The target was a DUF7344 domain-containing protein from the archaeal family Natrialbaceae. Its binding site was mostly helical, with a hydrophobic patch, a basic stretch and an acidic helix end.

Target sequence: MIHTDSDSGPLSLDELFGLLAQRRRRYVLYELRDRDHVDVRELAVAIVARETNDPPDNVPEERIERVSIRLHHNDLPMLHDAKLLEYDERQGDVSASTYFELVEKYLEVAEEDEDGTSLS

Starting nanobody: QVQLQESGGGLVQAGGSLRLSCAASAALSSLSAVGWYRQAPGKERAAAAAAILKGATIAADSVKGRFTISRDNAKNTVYLQMNSLKPEDTAVYYCAAATRYSDDNFYWGQGTQVTVSS

Computed backbone of the complex, before any changes:
Amino acid sequence: MIHTDSDSGPLSLDELFGLLAQRRRRYVLYELRDRDHVDVRELAVAIVARETNDPPDNVPEERIERVSIRLHHNDLPMLHDAKLLEYDERQGDVSASTYFELVEKYLEVAEEDEDGTSLS
Amino acid sequence: QVQLQESGGGLVQAGGSLRLSCAASAALSSLSAVGWYRQAPGKERAAAAAAILKGATIAADSVKGRFTISRDNAKNTVYLQMNSLKPEDTAVYYCAAATRYSDDNFYWGQGTQVTVSS
């Protein structure tokens, strides 16, 4: 259970729901759970590979660039502001924060569900 | 675009139970997240309970153990079971959803009033 409402975490339920509702943001967090440090291109490759169920070597460059732009402009700043990751915009480096483990149990359950398209 | 329609609100005595329903115009499989928000008089709208995909559920501390979110895929309907209701649960309750395929938009219902009397 995440204890984020008031006492011990940096995130309210509203913030957590908004952040985790978007698949691309969940995929970022999955990568950081498995790798302590990545750059934005590595993230984009991994995300596209998950979206297409393709090996990373087979993902189209155009899609990598499109996802990289969304990560730079929207998702990474949002996750950084929520303190779930550290994002160095100048170098394009991303690393897990000290608060990351507060969401990890929800990510484990959500990841099992990702291959399905159903909320059931 | 997803349309959400709440029902099930009403007047209930403290200690009672109520189940809210949210009918979705799209298959639940197309949603990545669903949630129930509430807005009490004089307060900002706040999340009460949410589900990410099918298994990751989250509830606000103020309702933990009392409110349960669930679903019926055959009816494309999400539920909020509210037990042990308190006067402070009085609020307009809104259903919200996000799709798994598009932008950061949430879709909202029009709200249903829940009033818990002493």
């Amino acid at each position: 259970m995440i204890h984020t409402d008031s006492d011990s975490g940096p995130l309210s339920l509203d913030e957590l729901f908004g952040l985790l509702a978007q698949r691309r943001r969940r995929y970022v967090l999955y990568e950081l759970r498995d790798r302590d440090h990545v750059d934005v291109r590595e993230l984009a490759v991994a995300i596209v590979a998950r979206e297409t169920n393709d090996p990373p070597d087979n993902v189209p460059e155009e899609r990598i660039e499109r996802v990289s732009i969304r990560l730079h402009h929207n998702d990474l700043p949002m996750l950084h502001d929520a303190k779930l990751l550290e994002y160095d915009e100048r170098q394009g480096d991303v690393s897990a924060s000290t608060y990351f483990e507060l969401v990890e149990k929800y990510l484990e359950v959500a990841e099992e569900d990702e291959d399905g398209t159903s909320l059931s | 675009q997803v349309q959400l329609q709440e029902s099930g609100g009403g007047l209930v005595q403290a200690g009672g139970s109520l189940r809210l329903s949210c009918a979705a115009s799209a298959a639940l499989s197309s949603l990545s997240a669903v949630g129930w928000y509430r807005q009490a008089p004089g307060k900002e709208r706040a999340a009460a309970a949410a589900a990410i995909l099918k298994g990751a559920t989250i509830a606000a501390d103020s309702v933990k153990g009392r409110f349960t979110i669930s679903r019926d895929n055959a009816k494309n309907t999400v539920y909020l079971q509210m037990n042990s209701l308190k006067p402070e649960d009085t609020a307009v309750y809104y259903c919200a959803a996000a799709t798994r395929y598009s932008d950061d938009n949430f879709y909202w219902g029009q709200g249903t009033q829940v009033t818990v009397s002493s």

Every structure and outcome here came from computation, and none was measured. Numbering is sequential along each chain, without an antibody scheme.

Initially, binder A33, Y37, A50, I52 and F106 surrounded target F17. CDR2 reached target D113, while binder D104 in CDR3 paired with target R25 and R70. Each design modified the incumbent, the best so far, and its substitutions were kept only if the prediction improved.

## Design 1: CDR1 and CDR2

With S29T, S32Y, A50M and A56R, predicted binding diminished. Binder S32 had hydrogen-bonded to the backbone of target A21, while A50 and A56 lay against target F17 and V109. Larger side chains may have crowded these spots, but no reliable pose emerged to show it.

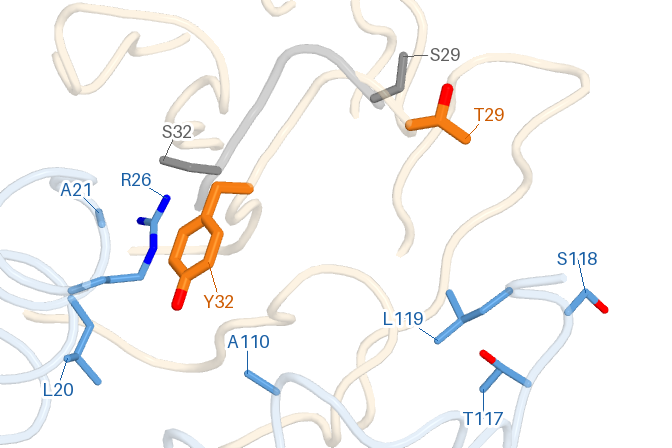
S32Y and S29T near target A21 and R26, with old side chains gray, new ones orange and target residues blue. Throughout, dashed lines are the polar contacts of just the one model drawn; a bond that most other predictions lack is treated as absent in the text.

## Design 2: Across the loops

The binder with S29P, L31M, L53D and F106M was expected to bind less avidly than the incumbent. Binder L53 had touched target D113 and E114, so an aspartate there may have been repelled. The complex was too uncertain to single out that substitution.

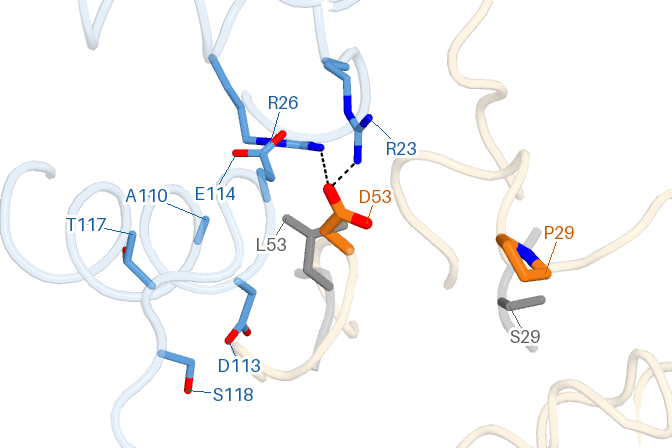
L53D and S29P near target R26, D113 and E114.

## Design 3: Tyrosine at 56

With A56Y, computed affinity fell. The binder's alanine had rested on target V109. The tyrosine could not be placed confidently, but its ring may have needed more room than that helix allowed.

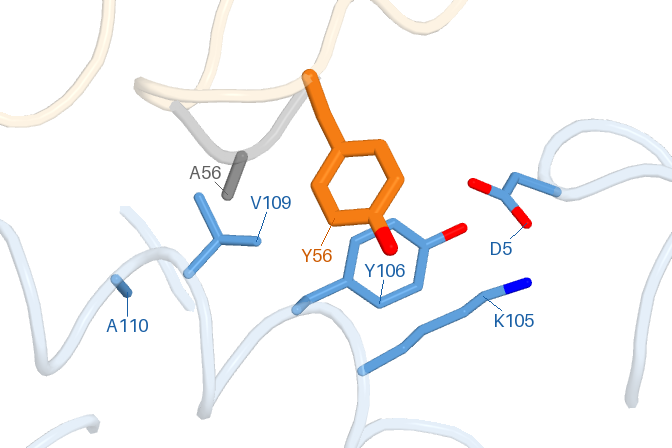
A56Y beside target Y106, V109 and A110.

## Design 4: Polar groups in CDR1

With L31H and A33S, the binder was predicted to hold the target far less firmly. Binder A33 had nestled against target F17 and A21, nonpolar neighbours that offer a hydroxyl little. Without a dependable pose, the histidine remained a possible cause too.

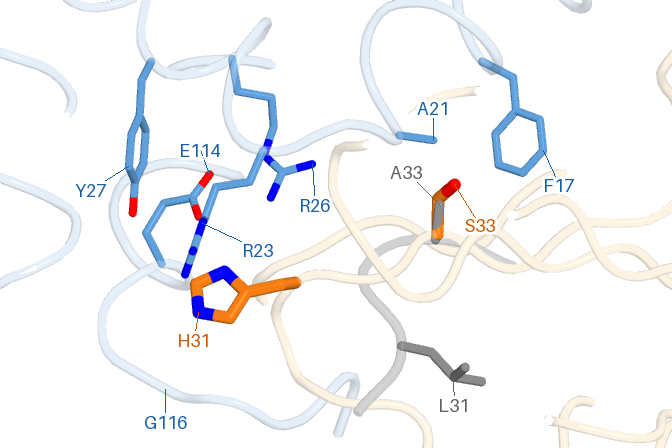
A33S and L31H overlaid on the earlier pose, near target F17, A21 and R26.

## Design 5: Rearranging charge

S32D, A51T, I52T and D104N greatly diminished predicted binding. Binder I52 had contacted target F17, L20 and R26, and D104 had formed salt bridges with target R25 and R70. Losing hydrophobic surface and that charge were both plausible costs, though the new geometry was unresolved.

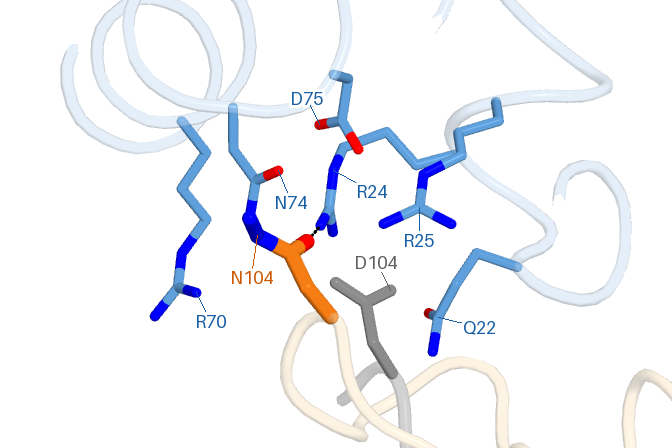
D104N among target R25, R70 and N74.

## Design 6: Leucine at 103

The D103L binder was expected to bind less avidly. Binder D103 had made a backbone hydrogen bond to target Q22, which leucine could in principle retain. The old contact did not explain the loss, and no trustworthy new pose was available.

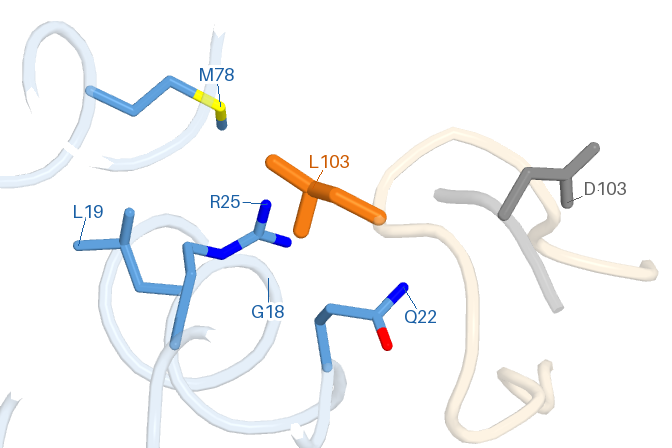
D103L overlaid on the earlier pose, near target Q22 and R25.

## Design 7: Arginine at 55

With G55R, predicted affinity rose sharply, and this design became the incumbent. Glycine had offered only a backbone hydrogen bond to target D113. Arginine kept it and added salt bridges to target E112 and D113. Because the substitution came alone, the gain pointed to a long, positive side chain suiting this acidic helix end.

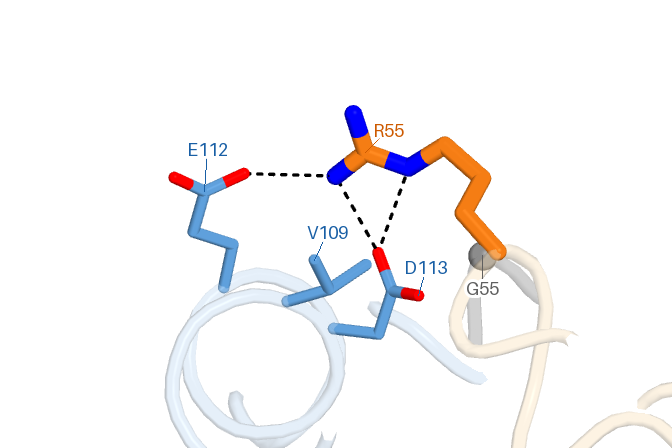
G55R beside target V109, E112 and D113.

## Design 8: The CDR3 backbone

With A96G and R100P, the modelled binder held the target less firmly. Glycine lost a marginal contact with target F17. Proline removed a positive charge near target R26 but only grazed target A21, Q22 and R23. Both substitutions alter backbone flexibility, which may have outweighed any relief from repulsion.

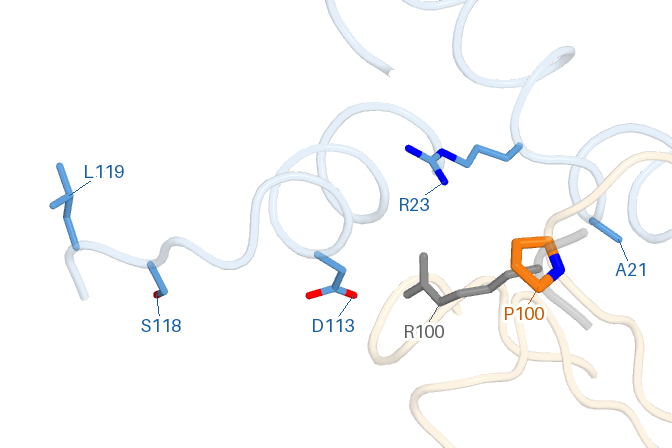
R100P near target A21 and R23.

## Design 9: Along CDR2

A50V, L53V, K54R and I58Y strongly diminished computed binding. Binder A50 had met target F17, and I58 had fitted against target L13, L16 and Y106. Extra bulk may have disturbed this packing, but the variant could not be positioned reliably and no cause was isolated.

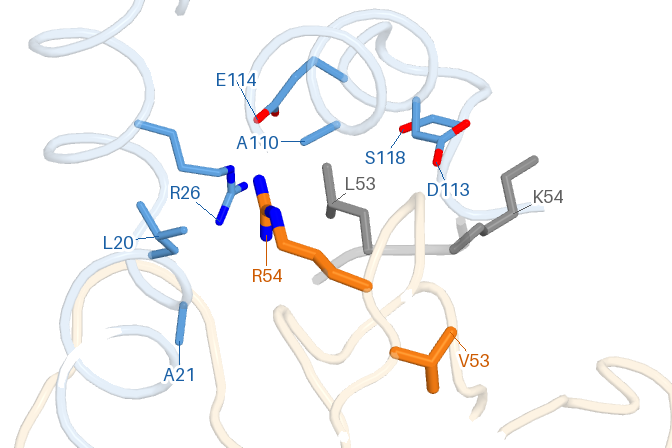
K54R and L53V overlaid on the earlier pose, near target A110, D113 and E114.

## Design 10: Positions 52 and 53

The binder with I52L and L53T was expected to bind more avidly, and both joined G55R in the incumbent. Binder L52 still lay against target F17, L20 and R26, adding a backbone hydrogen bond to R26. T53 hydrogen-bonded to target D113, as a hydroxyl can and a leucine side chain cannot. Binder S32 also gained bonds to target R23 and R26, suggesting that the pair helped CDR1 settle.

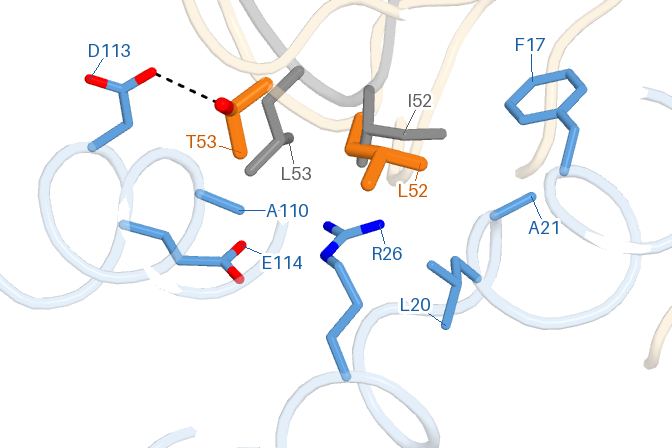
I52L and L53T among target F17, L20, R26 and D113.

## Design 11: Mostly smaller side chains

With A33G, L52I, T53G and R55N, predicted affinity fell. Binder N55 lacked the salt bridges to target E112 and D113, G53 lost the hydrogen bond to target D113, and I52 lost the backbone bond to target R26. G33 only brushed target F17 and A21. The missing polar contacts probably mattered, though their shares could not be separated.

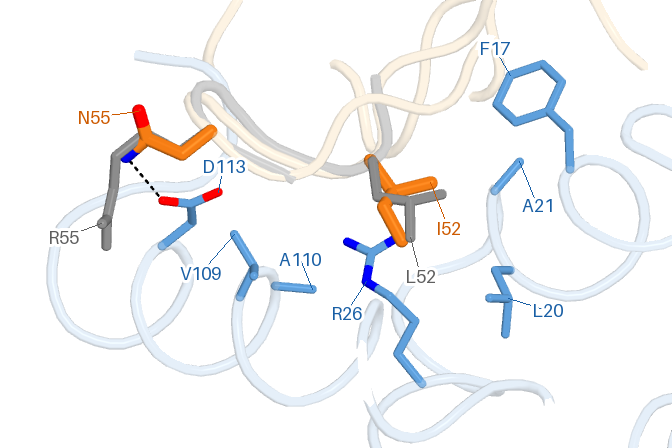
L52I and R55N near target F17, R26 and D113.

## Design 12: All three loops

With A33G, K54R, A98L and R100I, the binder was predicted to hold the target more firmly, and all four were carried forward. Binder G33 formed a backbone-to-backbone hydrogen bond with target A21, and R54 made a backbone bond to target D113. L98 extended its packing from target A21 to Q22, while I100 stayed against target R23 without arginine's like charge. No one substitution could be credited, and A33G had also appeared in the previous, weaker design.

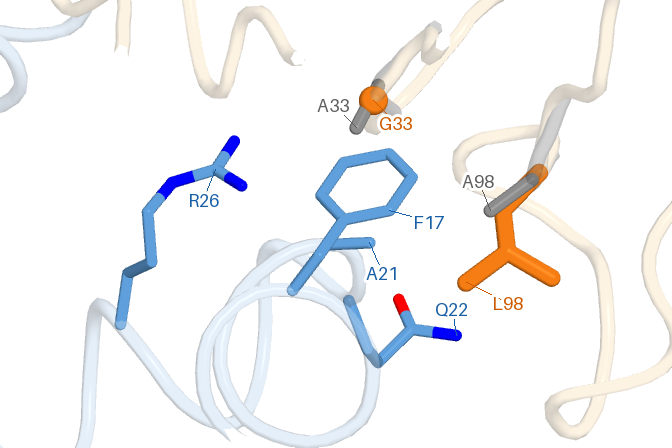
A33G and A98L near target F17, A21 and Q22.

## Design 13: Tyrosine at 32

S32Y alone greatly diminished predicted binding. Serine had hydrogen-bonded to the backbone of target A21 and R23, and through its own backbone to R26. Tyrosine merely leaned on target Q22 and R23, while binder L52 and I100 lost their packing on target R26 and R23, respectively. The ring was probably too large for this close approach.

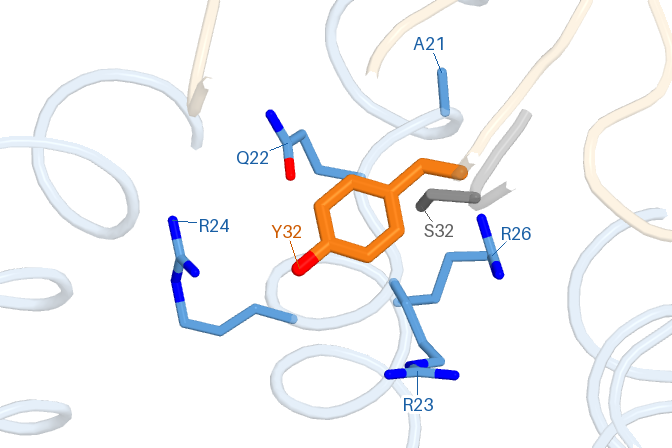
S32Y beside target A21, Q22, R23 and R26.

## Design 14: Positions 51 and 106

The binder with A51M and F106W was expected to bind about as avidly as the incumbent, which was retained. Position 51 still scarcely reached target F17, and tryptophan covered target F17 and A21 as phenylalanine had. A new salt bridge between binder D103 and target R24 brought no evident net benefit.

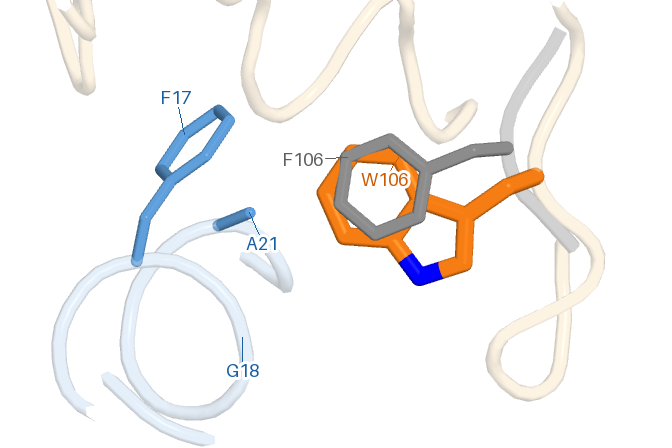
F106W beside target F17, G18 and A21.

## Design 15: CDR1 and CDR3

With S32G, G33P, L98R and T99S, computed affinity fell steeply. Binder G32 made no stable contact, and P33, which has no backbone NH, lost the bond to target A21. P33 and R98 both touched target F17 and A21, but binder L52 released target R26 and D104 lost its salt bridge to target R25. The new packing apparently could not replace the polar network.

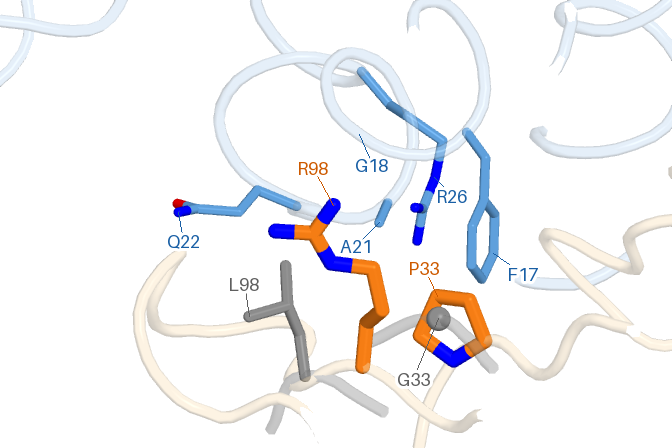
L98R and G33P near target F17, A21 and Q22.

## Design 16: Aromatic rings in CDR2

With A50F and L52F, the modelled binder held the target far less firmly. F50 reached target A21 as well as F17, and F52 kept leucine's contacts, but binder S32 lost its hydrogen bond to target R23. Crowding was possible, although the contacts did not fully explain so large a drop.

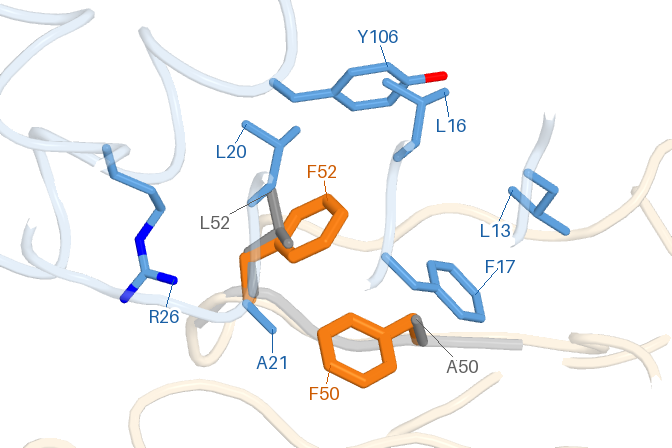
L52F and A50F around target F17, L20 and A21.

## Design 17: Proline and glycine in CDR3

I100P and D103G roughly preserved predicted binding, and the incumbent stayed. Proline traded packing on target R23 for glancing contacts. Binder G103 and T99 gained backbone hydrogen bonds to target Q22 as S102 lost its own, suggesting that the loop had comparable ways to meet this surface.

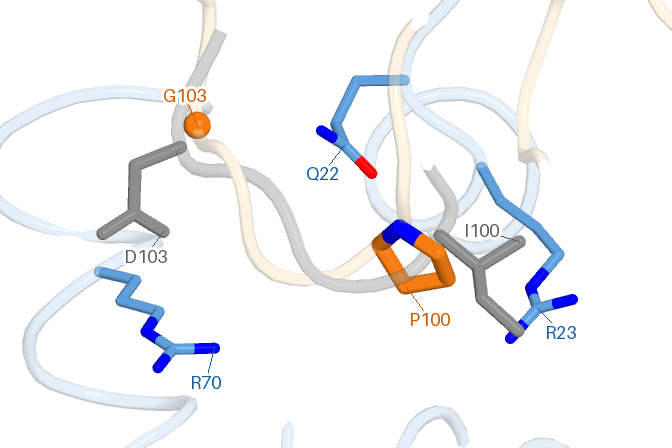
I100P and D103G near target Q22, R23 and R70.

## Design 18: Leucine at 53

The T53L binder was expected to bind far less avidly. Threonine had touched target A110 and hydrogen-bonded to D113, whereas leucine yielded no convincing pose. Losing the hydroxyl probably contributed, but earlier incumbents had accommodated leucine, so its cost seemed to depend on the surrounding substitutions.

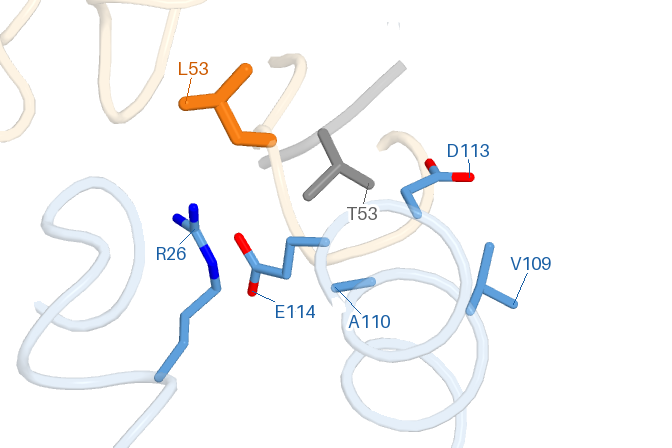
T53L overlaid on the earlier pose, near target A110, D113 and E114.

## What the predictions favored

Design 12 was the best overall, with far stronger predicted binding than the start and a confidently modelled interface. It carried A33G, I52L, L53T, K54R, G55R, A98L and R100I.

Final sequence: QVQLQESGGGLVQAGGSLRLSCAASAALSSLSGVGWYRQAPGKERAAAAAALTRRATIAADSVKGRFTISRDNAKNTVYLQMNSLKPEDTAVYYCAALTIYSDDNFYWGQGTQVTVSS

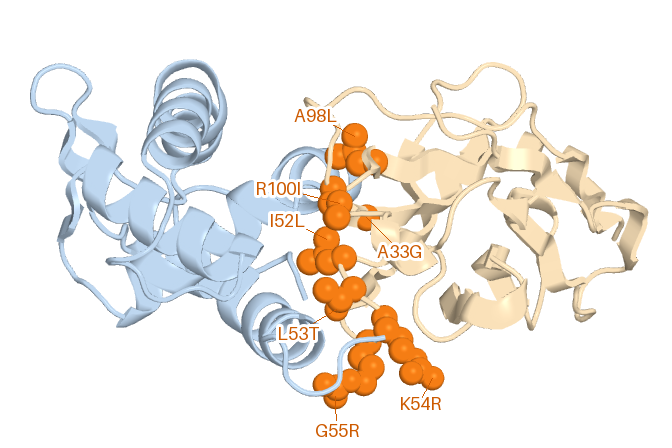
The final complex, with the target pale blue, the binder pale orange and side chains that differ from the start as orange spheres.

At the acidic helix end, the predictions favored binder R55 against target E112 and D113, the clearest single gain, with a small hydroxyl-bearing threonine at 53. On the hydrophobic patch, they favored binder Y37, a small A50, an aliphatic L52 and an aromatic residue at 106 around target F17, with I58 against target L13, L16 and Y106. Along target A21 to R26, they favored compact S32 and G33 for close hydrogen bonding, nonpolar L98 and I100, and an acidic D104 opposite target R25.

The predictions argued against tyrosine at binder 32 or 56, leucine at 103, and restoring leucine at 53 in the final background. More tentatively, since the evidence came from combined substitutions, they discouraged paired aromatic rings at 50 and 52, serine or proline at 33, and removing the charge at 55 or 104.